# A nanobody against a nuclear transport factor 2 family protein

The surface this nanobody comes to cover is a patch of helix, strand and loop on a nuclear transport factor 2 family protein from Nocardiaceae. It mixes aromatic, aliphatic and polar side chains. Every structure and outcome here is a computed prediction, with no binding measurements behind it.

Target: MTTPRELADRYVERVNAGDLEGIVALFAVDAELLNPFGHFVGSDQVRGFYEKTILTVVPRVTAAGWVEQDNRIAFELEARVDGYQAVQYAMDHLTMSADREHIGRMALYYRQLSQ

Starting nanobody: EVQLVESGGGLVQPGGSLRLSCAASGRTISDYVMAWFRQAPGQEREFVAGINGDGSYTLYADSVRGRFTNSRDNSKNTLYLQMNSLRAEDTAVYYCAADEAYYGGFGELKMDDGYWGQGTLVTVSS

Folding the sequences together gives this model.
Amino acid sequence: MTTPRELADRYVERVNAGDLEGIVALFAVDAELLNPFGHFVGSDQVRGFYEKTILTVVPRVTAAGWVEQDNRIAFELEARVDGYQAVQYAMDHLTMSADREHIGRMALYYRQLSQ
Amino acid sequence: EVQLVESGGGLVQPGGSLRLSCAASGRTISDYVMAWFRQAPGQEREFVAGINGDGSYTLYADSVRGRFTNSRDNSKNTLYLQMNSLRAEDTAVYYCAADEAYYGGFGELKMDDGYWGQGTLVTVSS
Repeated sequence: MTTPRELADRYVERVNAGDLEGIVALFAVDAELLNPFGHFVGSDQVRGFYEKTILTVVPRVTAAGWVEQDNRIAFELEARVDGYQAVQYAMDHLTMSADREHIGRMALYYRQLSQ
Repeated sequence: EVQLVESGGGLVQPGGSLRLSCAASGRTISDYVMAWFRQAPGQEREFVAGINGDGSYTLYADSVRGRFTNSRDNSKNTLYLQMNSLRAEDTAVYYCAADEAYYGGFGELKMDDGYWGQGTLVTVSS
């Protein structure tokens, strides 16, 4: 049985590798991905999200601040993109699917810099 | 096809206010992510504010947060930008943009493939 941390580690590794199909394969067929601008349901929409928003720039992502309980893990992300000087920050909340082998729900929270 | 027409630009003194409008035609924009961008002379176009389809979430560039309010009225197919406490550095041509419920990344929206208006000039000068 895969732990939430093992699944999150694979996710981060595949994002850094630019491995679109490998990322999608971590998600359950009926998985959900949520951010402030959209709600993506199922493999096709999840693929679309990663193809259009994350892999266009191929970020170098590091994760930290892991909080794991039951079938869920939350973690902080820092992303560095060539041509951008500022580090970008987000928090991800990953919930495993019922089979405990895939991502069932991924919620993305972007840190908006204040003043 | 969506056509966007901005209005409400003009000359205003520092500390003043303006309200920009962006009227959409051709399609109902309620499913679209909408944004304002601006471009000052000799500078790159920069993101100002974004808003999701039903208006429940807004994102602002740091330089305008607390001074500008982005809103939409889907019954009128119109996007608004209320600009308060205007400064000389807010002088620019302001553009409205729309894209299908597309996904921003990393604190701003990317609208490169979206629909764009022609722009409306805002000049903040004493």

Residues are numbered sequentially along each chain, not by an antibody scheme. Each step edits the parent, meaning the best design so far. The starting nanobody, our first parent, has no reliably predicted position on the target.

1. Provided N52→D in CDR2 and F106→R and G107→S in CDR3 are present, the binder's hold on the target is predicted to loosen. The edits add charges and remove an aromatic ring. Neither design docks convincingly, so contacts cannot explain the difference, and the parent stays.

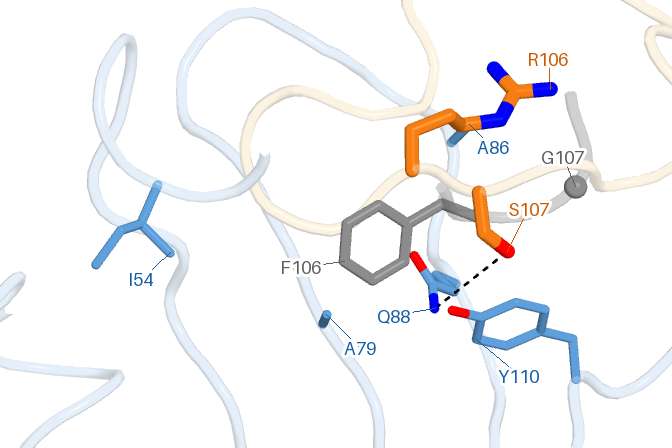
F106→R and G107→S near target A79, Q88 and Y110, with old side chains in gray, new ones in orange and target residues in blue. Each close-up shows one of several predicted models, with close polar atoms joined by dashes; the text follows the consensus of the predictions, so the two can differ.

2. Applied to the parent, N52→K with Y102→G in CDR3 is predicted to disfavor binding. Glycine gives up a ring and makes the loop more flexible, but the placement is still too uncertain to assign a cause. Both edits are dropped.

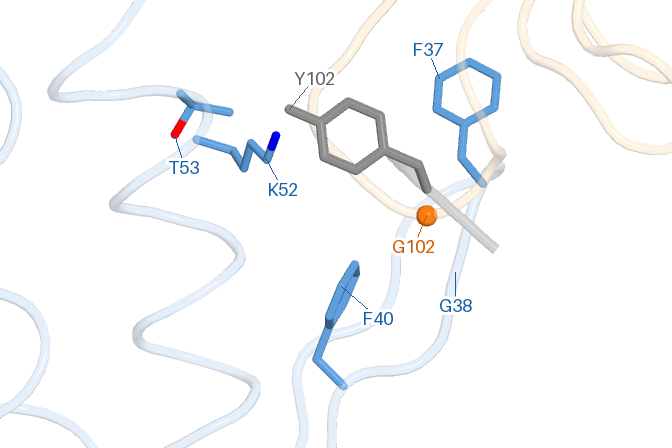
Y102→G beside target F37, F40 and K52.

3. With Y57→M in CDR2 and G104→A in CDR3, interaction with the target is expected to be disfavored. A flexible chain replaces a ring, and a methyl group restricts the backbone. Again there is no dependable interface to interpret, and the parent stays.

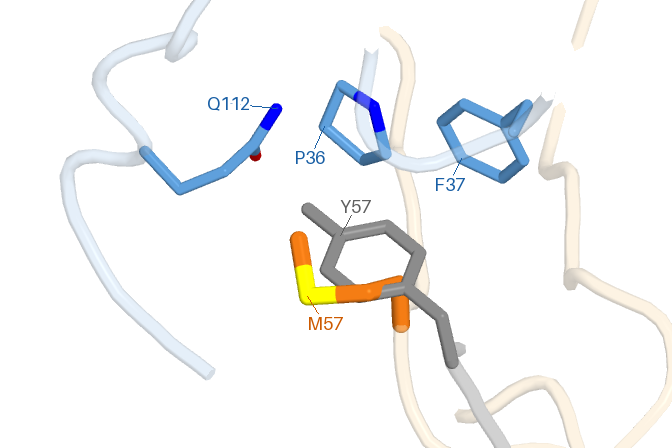
Y57→M beside target P36, F37 and Q112.

4. Versus the parent, the CDR3 variant with E100→K, F106→Y and K110→Y is predicted to be the stronger binder. A credible complex now appears. Binder Y106 lies against target P59 and A79, binder Y110 rests on target T56, and binder K100 finds no lasting partner. Tyrosine suits partly exposed surfaces, since its ring can pack while its hydroxyl stays hydrated. The edits share the credit, and all carry forward.

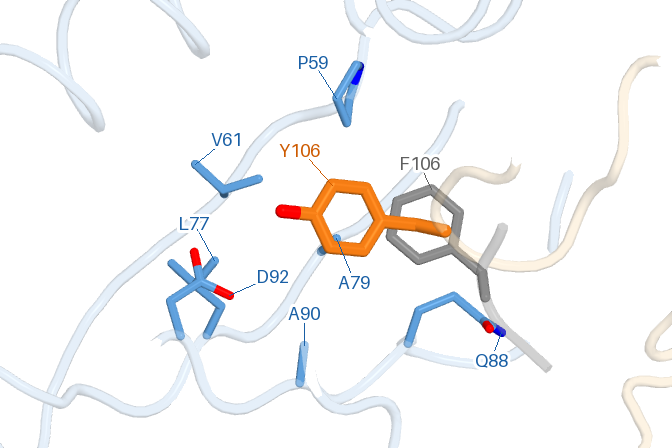
F106→Y among target P59, V61, A79 and Q88.

5. Provided T58→Y is present in CDR2, the modelled hold tightens. The threonine only grazes target Q112, whereas the tyrosine packs against it and forms a backbone hydrogen bond with it. The binder also shifts: its R65 meets target Q115, its Y102 leaves target F37 for F40, and its D62 loses target A86. The larger side chain probably helps seat CDR2 on the target's C-terminal tail. This becomes the parent.

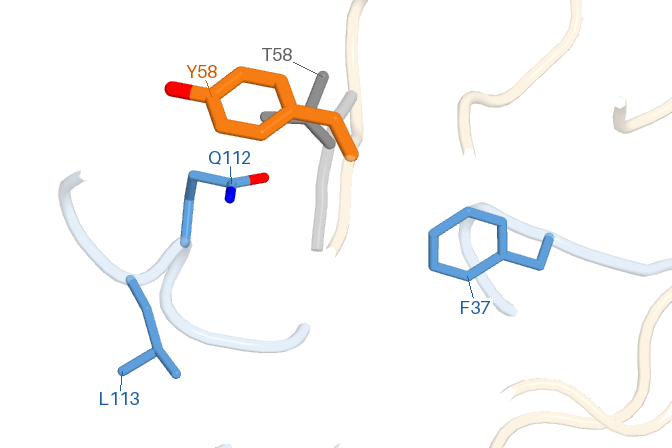
T58→Y beside target F37, Q112 and L113.

6. Applied to the parent, Y102→E with Y103→F in CDR3 strongly disfavors predicted binding. In the parent, binder Y102 covers target F40, G48, F49 and K52, while binder Y103 packs against target F37 and Y110. The variant has no reliable placement. A carboxylate on that largely nonpolar patch is a plausible cause, though the lost hydroxyl at 103 may matter too. Neither edit is kept.

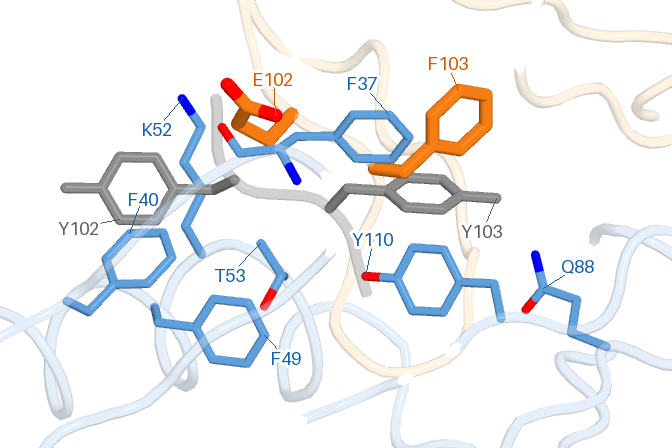
Y102→E and Y103→F near target F37, F40, F49 and K52.

7. With A101→N and Y102→F in CDR3, the computed interaction is favored. Where the alanine brushes the surface, binder N101 packs against target G38 and F40 and hydrogen-bonds to the backbone of target H39. The loop rearranges: binder F102 pairs backbone to backbone with target F37, and binder Y103 takes over the patch at target F40, G48 and F49. This apparently outweighs lost hydrogen bonds to target N35 and P36. Both edits carry forward.

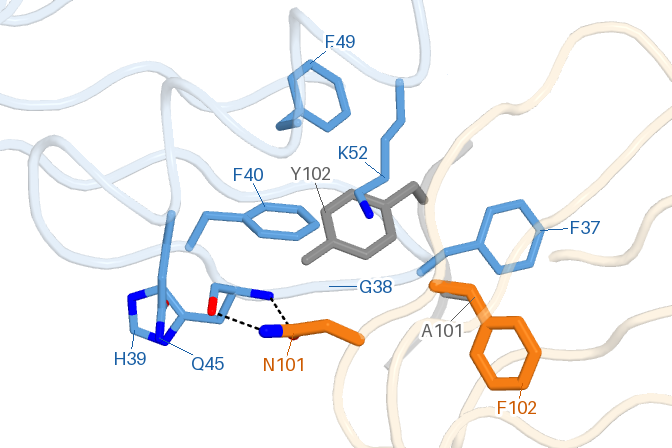
A101→N and Y102→F beside target F37, G38, H39 and F40.

8. Versus the parent, the variant with Y57→V, Y106→N and G107→F is predicted to be a much weaker binder. In the parent, binder Y57 spans target P36, F37, Y110 and Q112, and binder Y106 reaches target V57, A79, V81, Y84 and Q88. Binder G107 only skims target Y84. The variant no longer docks convincingly, perhaps because smaller side chains cannot replace these broad rings. The set is discarded.

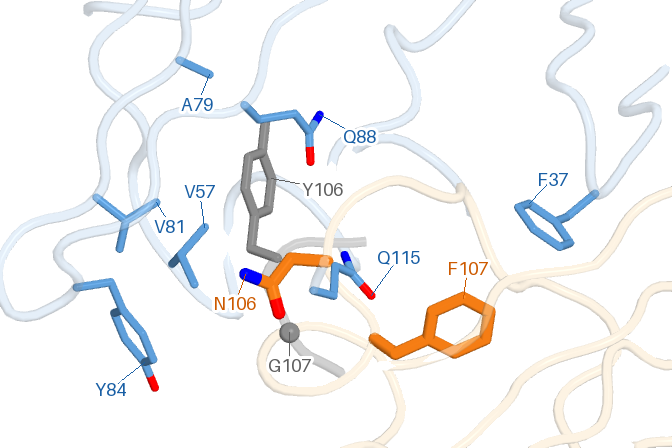
Y106→N and G107→F near target A79, V81, Y84 and Q88.

9. Provided Y57→Q and F102→R are present, the hold is expected to loosen sharply. The placement becomes unreliable again. Glutamine lacks the flat face that binder Y57 presents to target P36 and F37, and arginine may disturb the loop where binder F102 pairs with target F37. Either could be responsible, and the parent stays.

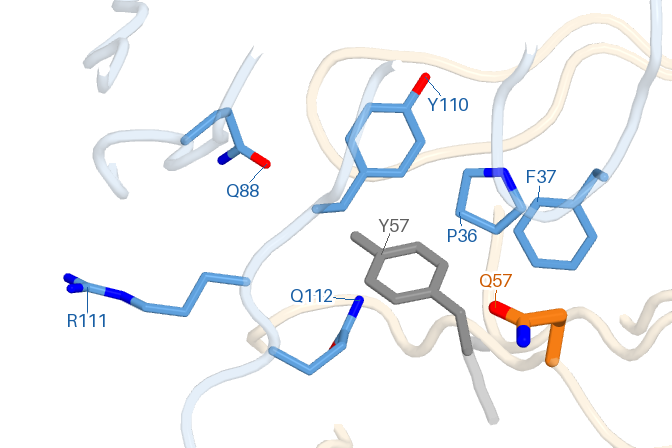
Y57→Q among target P36, F37, Y110 and Q112.

10. Applied to the parent, G107→F alone is predicted to favor binding. Glycine has no side chain to offer, whereas the new ring nestles among target V81, Y84, A86, V87, Q88 and L113, probably burying nonpolar surface. Binder Y106 gives up target V57 and V81 but gains a backbone hydrogen bond with target Q88, and binder G104 gains one with target N35. The edit is kept. It was also part of step 8, which shows how a useful edit can be hidden by its companions.

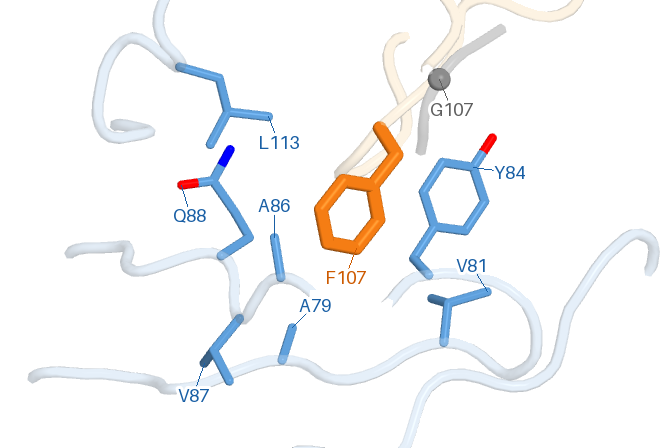
G107→F among target V81, Y84, A86, V87, Q88 and L113.

11. With Y103→T, the modelled interaction is disfavored. Threonine still touches target F49 and K52 but misses the tyrosine's other partners, target F40 and G48. Neighboring binder N101 also loses its packing and hydrogen bond, and small gains at target P36 and F37 apparently do not compensate. The large ring may support this whole stretch of CDR3, and it stays.

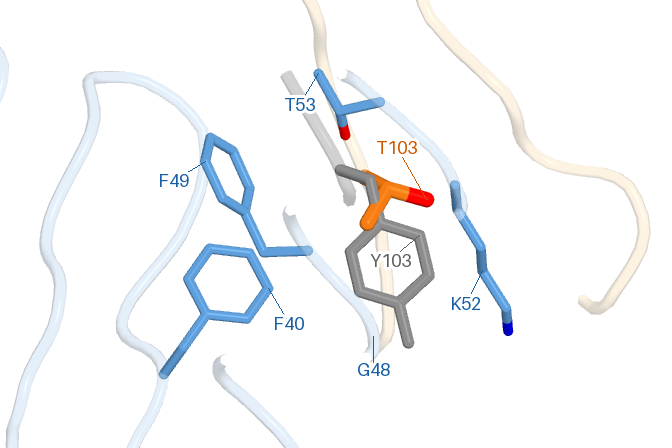
Y103→T beside target F40, G48, F49 and K52.

12. Versus the parent, the variant with V33→S in CDR1 and D112→S in CDR3 is predicted to be the stronger binder. Binder V33 packs against target F37, which the serine hardly reaches. Binder D112 forms a salt bridge with target K52, and its replacement has no consistent partner. Binder R65 also loses a hydrogen bond to target S114. These losses do not explain the improvement, but both edits carry forward.

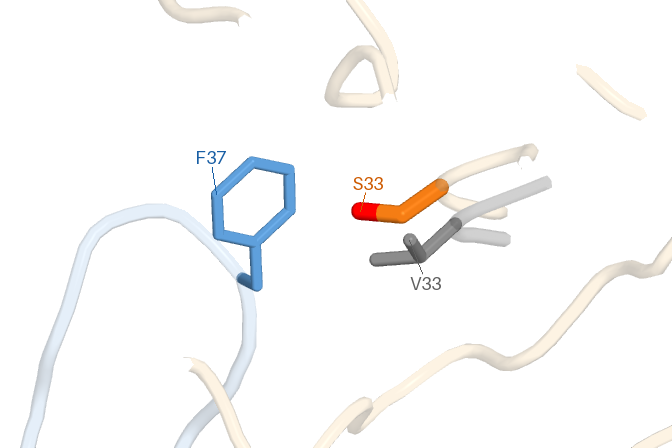
V33→S beside target F37.

13. Provided Y103→V is present, the computed hold loosens. Valine keeps target F40, F49 and K52 but loses target G48, and binder E108 stops packing against target Y84. Both a polar and a nonpolar short side chain now fall behind tyrosine, which suggests that this site rewards size and reach. The parent stays.

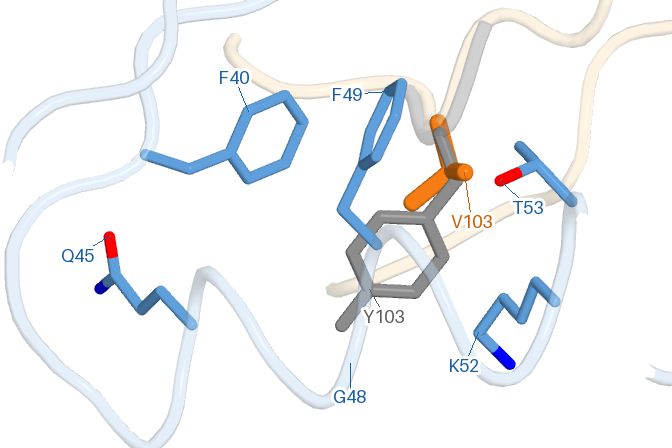
Y103→V beside target F40, G48, F49 and K52.

14. Applied to the parent, L59→S in CDR2 with F107→K and Y110→Q is predicted to disfavor binding heavily. Binder S59 still meets target F37, as the leucine does. Binder K107, however, retains only target Y84 from the phenylalanine's pocket, and binder Q110 skims a helix where the tyrosine covers target K52, T53 and T56. Binder Y57 loses its hydrogen bond to target Q88. The lost aromatic packing is the likeliest cause, and all three edits are dropped.

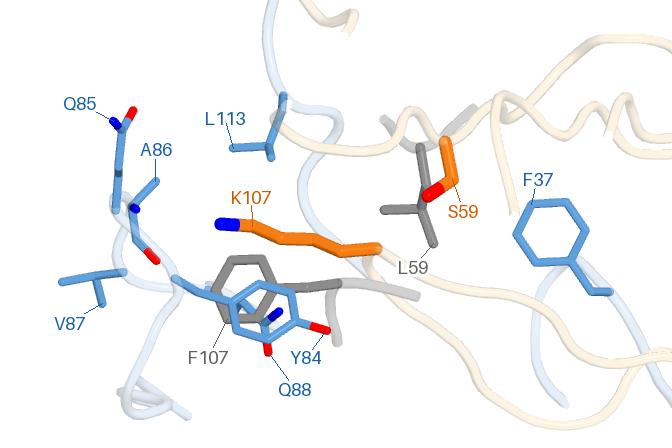
F107→K and L59→S near target F37, Y84, A86 and L113.

15. With N101→T, interaction is expected to be disfavored. Threonine makes only glancing contact along target F37 to F40, losing the asparagine's packing and its hydrogen bond to the target H39 backbone. Its hydroxyl sits closer to the main chain than an amide does and probably cannot reach. The asparagine stays.

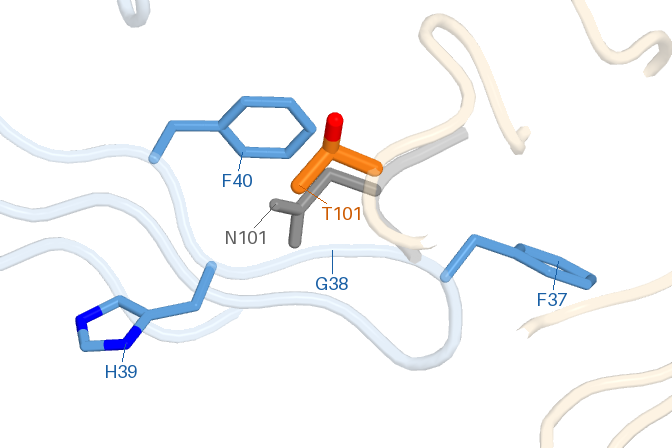
N101→T beside target F37, G38, H39 and F40.

16. Versus the parent, the variant with S33→V, Y58→T and N101→P is predicted to be a far weaker binder. It docks differently. Binder V33 loses the serine's light touch on target F37, binder T58 no longer holds target Q112 and Q115, and binder P101 lands on target V57, away from H39. Proline cannot donate a hydrogen bond, and Y58→T undoes step 5, so both may contribute. The parent stays.

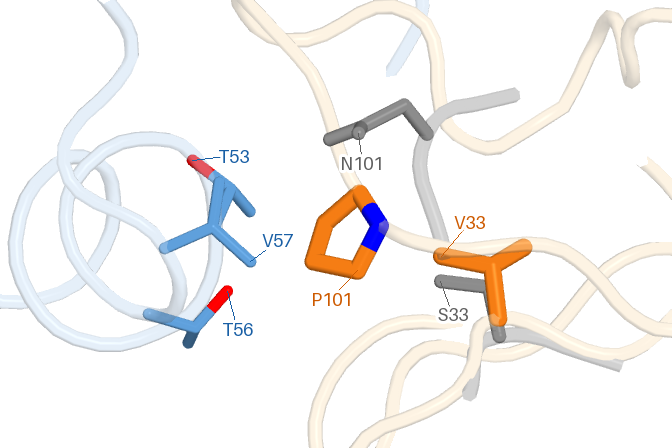
N101→P and S33→V near target T53, T56 and V57, with the old binder laid onto the new pose.

The best design is the one from step 12. It carries V33→S, T58→Y, E100→K, A101→N, Y102→F, F106→Y, G107→F, K110→Y and D112→S. Its interface is modelled with confidence, and it is predicted to bind far better than the starting nanobody.

Final nanobody: EVQLVESGGGLVQPGGSLRLSCAASGRTISDYSMAWFRQAPGQEREFVAGINGDGSYYLYADSVRGRFTNSRDNSKNTLYLQMNSLRAEDTAVYYCAADKNFYGGYFELYMSDGYWGQGTLVTVSS

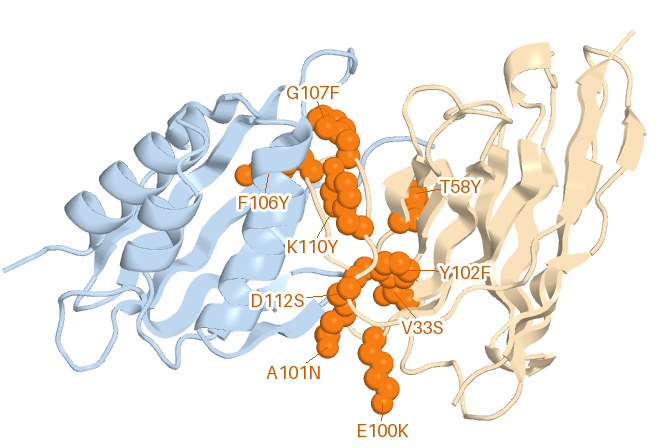
The final complex, with the target in pale blue, the binder in pale orange and side chains that differ from the start as orange spheres.

For this target, the predictions favor large aromatic side chains spread across CDR2 and CDR3. Single edits give the clearest support for binder Y58 against target Q112 and Q115, binder Y103 over target F40, G48, F49 and K52, and binder F107 in the pocket around target V81, Y84 and L113. Binder Y57 on target P36 and F37, binder Y106 by target P59 and A79, and binder Y110 on the helix at target T56 also appear to carry the interface, though they are only edited in combination.

The favored polar contacts largely involve backbone. Asparagine at binder position 101 reaches the main chain of target H39, while binder F102 and G104 use their own backbones to engage target F37 and N35. The salt bridge to target K52 appears dispensable.

The predictions argue against short side chains at binder position 103 and threonine at 101. Less certainly, because other edits accompany them, they also argue against charges at 102 or 107, proline at 101, and giving up the rings at 57, 106 or 110.